Student: A phenylalanine sits on the strand where this 70-residue minibinder meets its target, an S-protein homolog from Brassicales.

The target is: SILLLRRFNVEISNGLEGNKILQVTCSEKGVSTGVQFLDFNSSFLVKFRIYPKTLIWCNLWKGPNCVHHVKFNAFVGNEKFIHDVCGSRKPDVCFWQAREDGVYVRNNPTGAFKFMYKWDIN

The starting binder is: MIRYIYEISFNKRGNRIRIVMRENRSRSRGSDAREYFVVLVYFDSRSVELYPFSTLEEARELIEEVARKQ

How do they fit together?

Tutor: All structures and outcomes here are computed predictions, not measurements. That phenylalanine is target F44. Binder strand 4 pairs with the backbone of target L45 and K47, placing binder V48 against target T33, F44 and V46. Binder strands 2 and 3 cover the target loop carrying K29 and V31.

Student: Taking the best design so far as the incumbent, what does the binder edit I2→V do?

Tutor: Computed binding holds level, so the start remains the incumbent. On strand 1, isoleucine has no lasting target contact, and the smaller valine only grazes target K29.

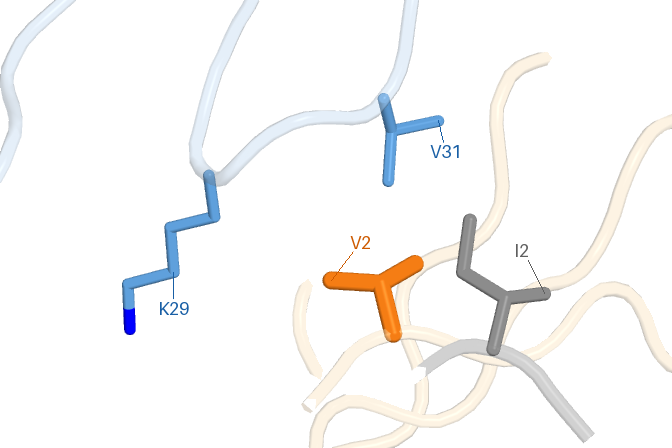
I2→V near target K29 and V31, with the old side chain gray, the new one orange and target residues blue. The close-ups each come from a single predicted structure, whose polar contacts are dashed; the description keeps to bonds found in a majority of the models.

Student: And V41→M + R46→E?

Tutor: Computed binding goes down sharply, and the mutant cannot be placed reliably. V41, on strand 3, only brushes target T33 and Q36, while R46, on strand 4, forms a salt bridge with target D39. Glutamate might repel that aspartate, or methionine might crowd the interface; the two effects cannot be separated.

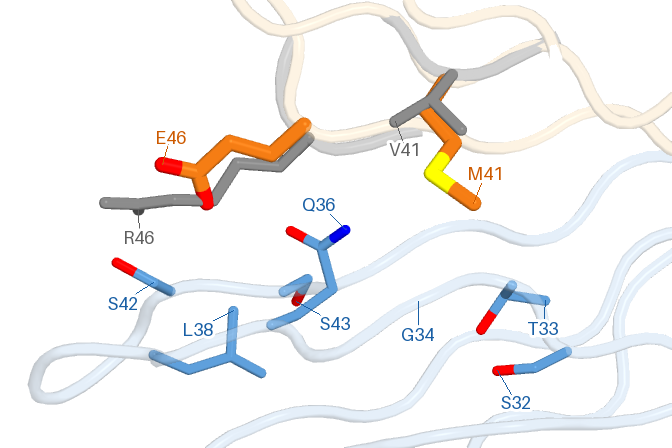
V41→M + R46→E laid onto the incumbent's pose, near target T33, Q36, L38 and S42.

Student: What about V48→A?

Tutor: Computed binding goes up, making this the incumbent. Alanine keeps the backbone pairing and the contact with target F44, but lets go of T33 and V46. Binder V39 now meets target T33, and binder R46 meets target S42. The smaller side chain probably lets the chains settle together more easily.

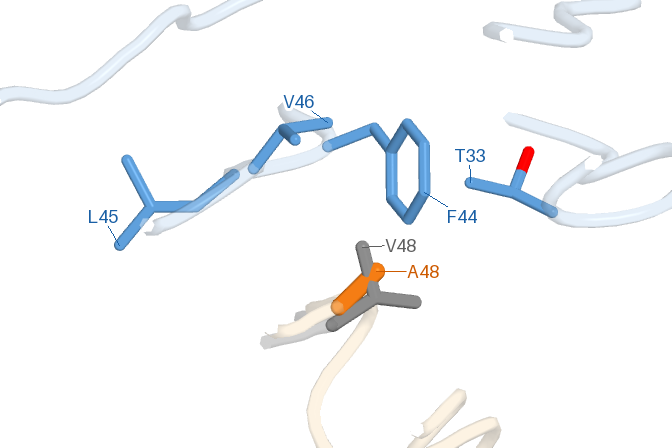
V48→A among target T33, F44, L45 and V46.

Student: How does F37→D + F43→A fare?

Tutor: Computed binding goes down, and neither edit is kept. On strand 3, F37 lies against target K29 and V31, whereas aspartate retains only V31. Loop residue 43 loses a faint touch on target Q36. Shedding nonpolar surface may be the cost, though either edit could be responsible.

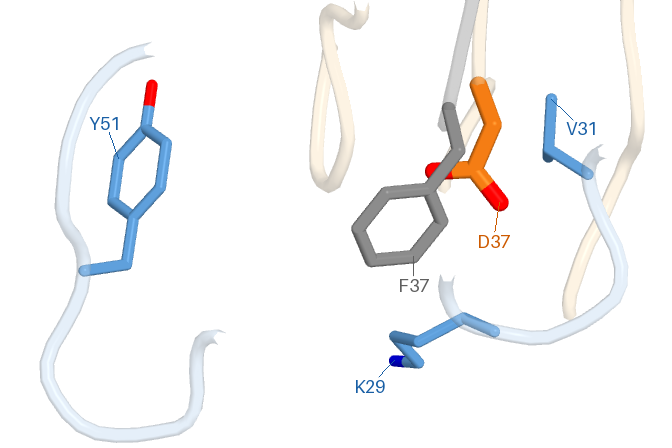
F37→D beside target K29, V31 and Y51.

Student: What comes of I2→V + L50→I + P52→R?

Tutor: Up goes computed binding, and all three edits join the incumbent. V2 makes no stable contact. On strand 4, I50 keeps target V46 and the backbone bond to K47, but loses leucine's contacts with F48 and I56. R52 rests on target Y51, as proline does. These contacts don't explain the gain.

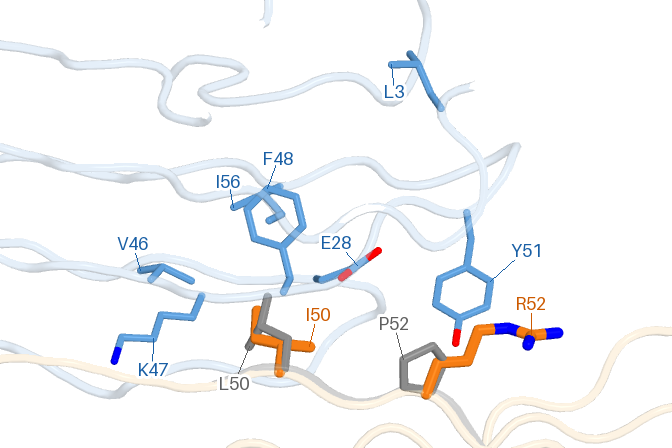
L50→I + P52→R with target E28, V46, F48, Y51 and I56.

Student: And F37→I?

Tutor: Computed binding is about the same, so F37 stays. Phenylalanine here leans on target E28 and K29, and isoleucine on K29 and V31. Either nonpolar side chain seems able to cover this loop.

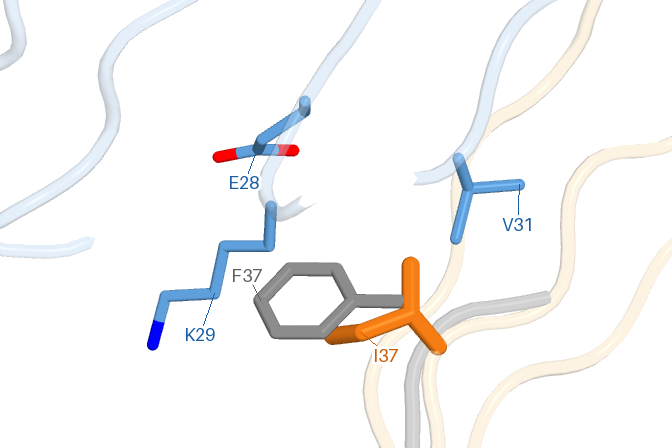
F37→I beside target E28, K29 and V31.

Student: What does F43→D do?

Tutor: It leaves computed binding essentially unchanged and isn't kept. Contact with target Q36 fades, and binder R46 loses its salt bridge to target D39. Meanwhile binder R18 bonds to the backbone of target T33 and binder F37 reaches target Y51, which may compensate.

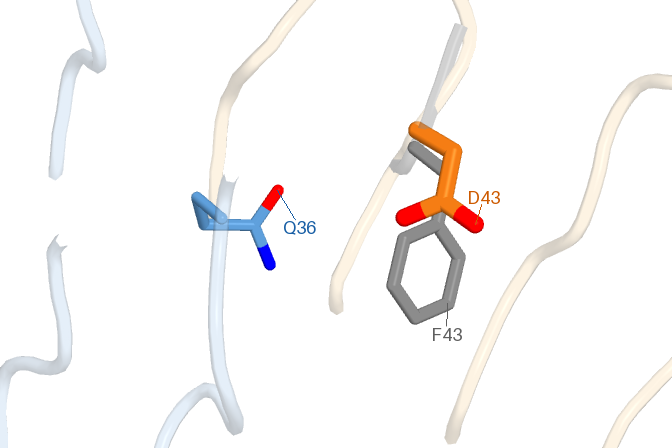
F43→D next to target Q36.

Student: How about R46→H + A48→V?

Tutor: Computed binding goes far down, so the incumbent stands. Histidine keeps the backbone pairing but loses target D39 and S42, while valine regains target T33 and V46. The binder shifts, pulling its F37 off target E28 and K29. Undoing the helpful alanine edit probably contributes, and histidine may add to the loss.

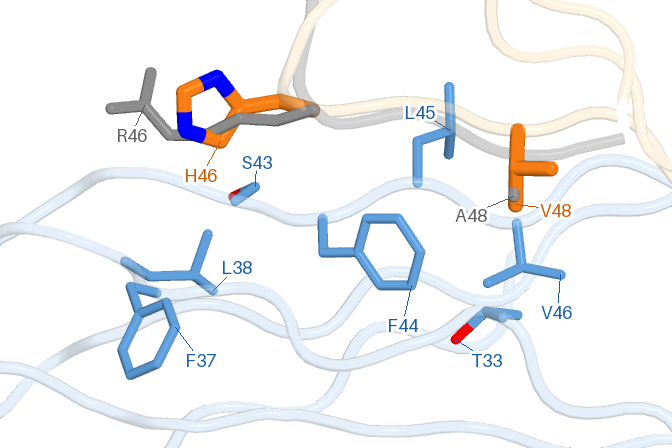
R46→H + A48→V near target T33, S43, F44 and V46.

Student: And R18→M + V20→T?

Tutor: There is no real change in computed binding, and neither strand 2 edit is kept. Methionine, like arginine, only skims the target around T33 and G34. Threonine, similar in shape to valine, preserves the contact with target V31. A salt bridge appears between binder R52 and target E28, without evident benefit.

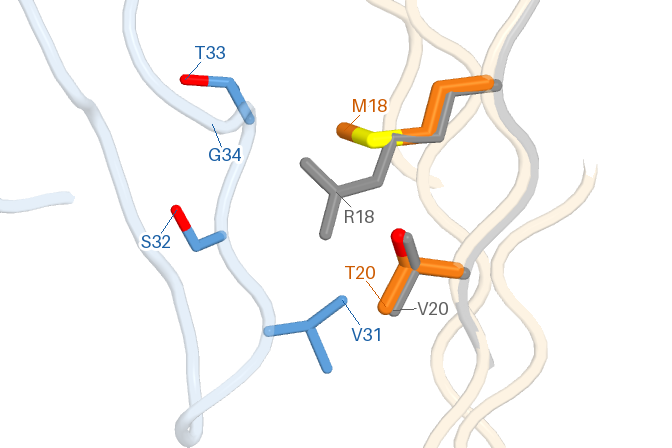
R18→M + V20→T along target V31, S32, T33 and G34.

Student: What happens with F43→A + A48→L + R52→F?

Tutor: Computed binding goes down steeply, with no trustworthy placement of the mutant. In the incumbent, these residues touch target Q36, F44 and Y51, respectively. Leucine may be too bulky where the strands pair, but the other edits cannot be cleared.

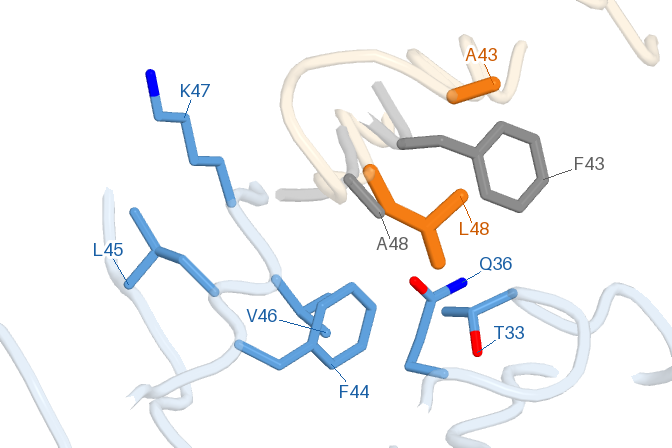
F43→A + A48→L near target T33, Q36, F44 and V46.

Student: What about S47→T?

Tutor: Computed binding hardly moves, and serine stays. On strand 4, threonine keeps target L45 and adds K47. Binder R18 gains a bond to the backbone of target S32, while binder R46 loses its bridge to target D39, so the changes may cancel.

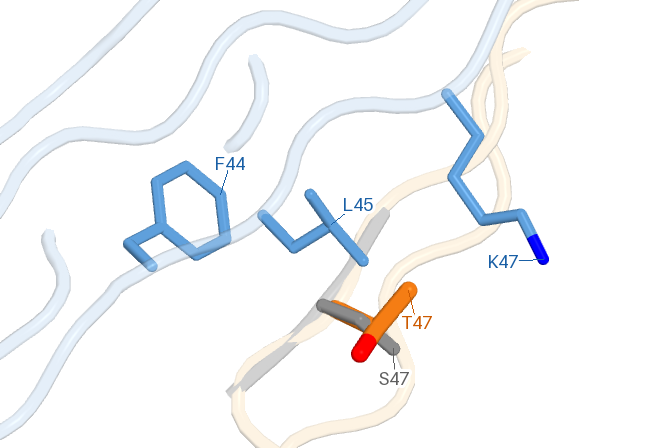
S47→T beside target F44, L45 and K47.

Student: And N24→E + A48→D?

Tutor: This mutant sends computed binding far down, and its position on the target is uncertain. N24, on strand 2, hydrogen-bonds to the backbone of target K29, which glutamate may not manage. Aspartate at 48 would bury a charge beside target F44, usually a costly arrangement. Either could explain the loss.

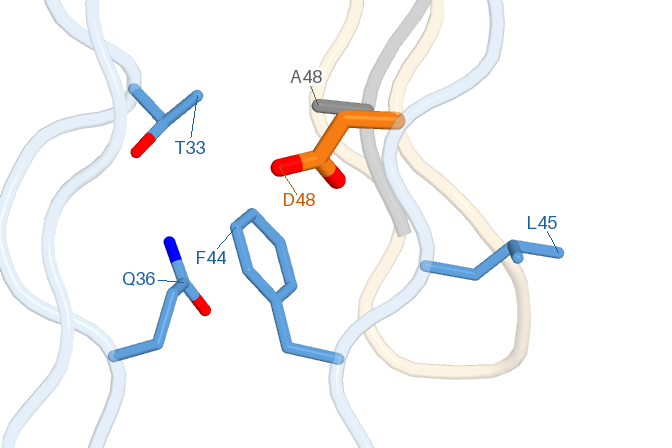
A48→D laid onto the incumbent's pose, near target T33, Q36, F44 and L45.

Student: How does R22→Y + Y42→H fare?

Tutor: Computed binding goes up, and the mutant becomes the incumbent. On strand 2, tyrosine keeps target V31 but gives up arginine's contact with G30 and its bond to the K29 backbone. Position 42, on strand 3, has no lasting contact either way. Binder V2 gains target V31 as binder V20 loses it. Binder F37 leaves target E28 and K29, while binder R52 bridges to E28, albeit near the like charge of K29. This rearrangement may help, but neither edit earns the credit alone.

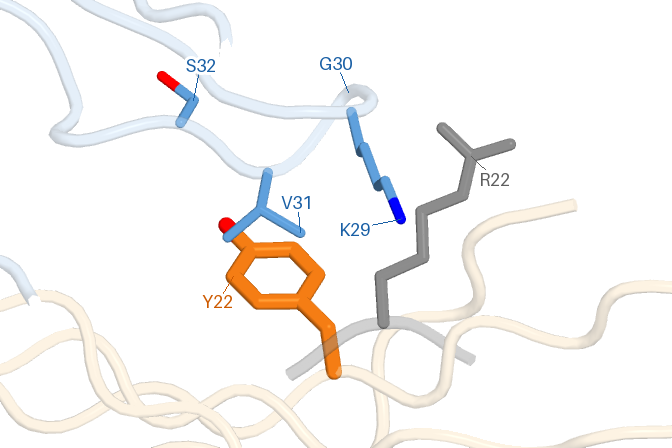
R22→Y beside target K29, G30, V31 and S32.

Student: What does S54→A do?

Tutor: Computed binding stays put, as does the incumbent. Neither side chain at this loop position engages the target.

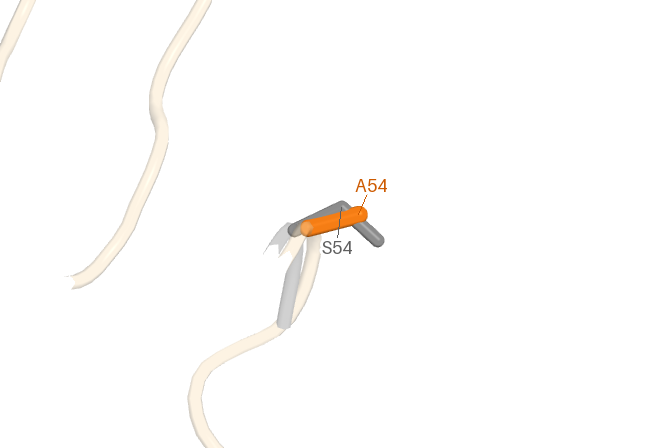
S54→A, with no target residue close enough to draw.

Student: And V39→A?

Tutor: Computed binding is much the same, so valine remains. On strand 3, it lightly touches target V31, S32 and T33, whereas alanine sits against V31. Binder Y22 moves to target K29 and G30, and binder E35 loses its salt bridge with K29. The loop seems to accept several arrangements.

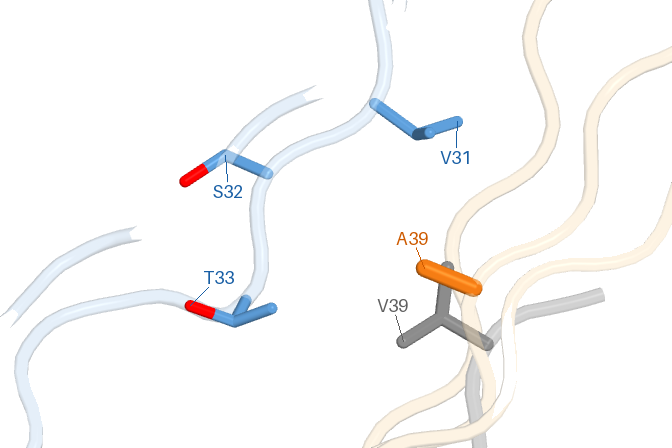
V39→A near target V31, S32 and T33.

Student: What about F37→L + A48→W?

Tutor: Computed binding goes down a long way, and both edits are dropped. Leucine loosens the hold of position 37 on target V31. Tryptophan keeps the backbone pairing, adds target C26, S32 and V46, and hydrogen-bonds to T33. Yet binder E35 loses target K29, and binder R46 loses target S42. The large ring may strain the fit despite its extra contacts, though leucine could share the blame.

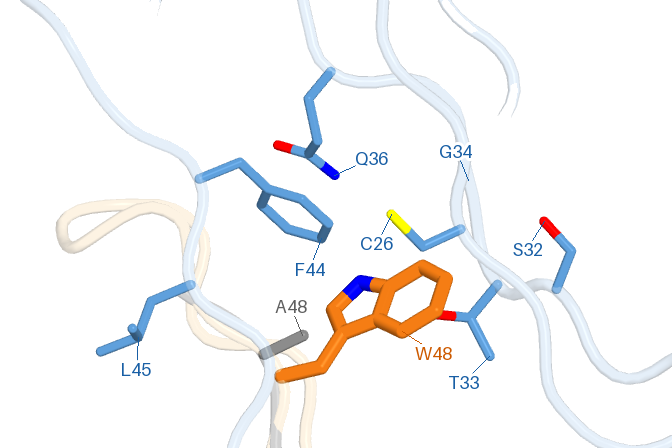
A48→W among target C26, S32, T33 and F44.

Student: Which design is best overall?

Tutor: The one carrying I2→V + R22→Y + Y42→H + V48→A + L50→I + P52→R. Its computed binding is far above the start's, and its interface is confidently predicted.

Its sequence is: MVRYIYEISFNKRGNRIRIVMYENRSRSRGSDAREYFVVLVHFDSRSAEIYRFSTLEEARELIEEVARKQ

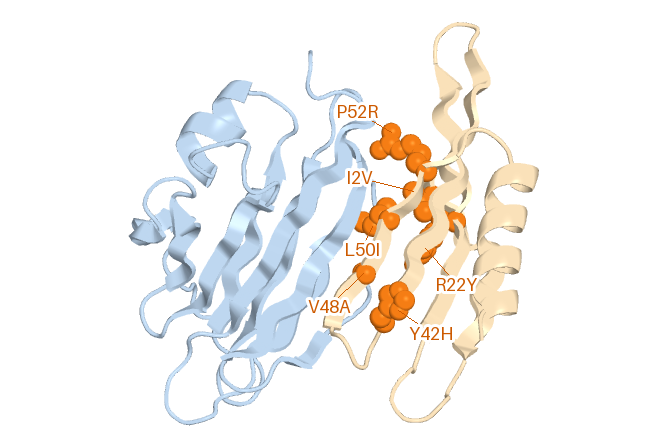
The final complex, with the target pale blue, the binder pale orange and side chains that differ from the start as orange spheres.

Student: So what does this target want from a binder?

Tutor: The predictions favor a strand whose positions 46, 48 and 50 pair with the backbone of target L45 and K47. Alanine at 48, facing target F44, is the only edit that helps in isolation. Bulkier or charged residues there accompany large losses, although always alongside other edits. Arginine is the safer choice at 46, even if its bridge to target D39 looks dispensable. The best design also sets a nonpolar residue at 50 against target V46, and arginine at 52 by target Y51 and E28.

Around target V31, the predictions favor nonpolar or aromatic cover from binder positions 2, 22 and 37, with binder E35 near target K29. Binder positions 39, 43, 47 and 54 tolerate the single edits tried. Be wary of acidic residues at 37 and 46, and above all avoid bulk or charge at 48.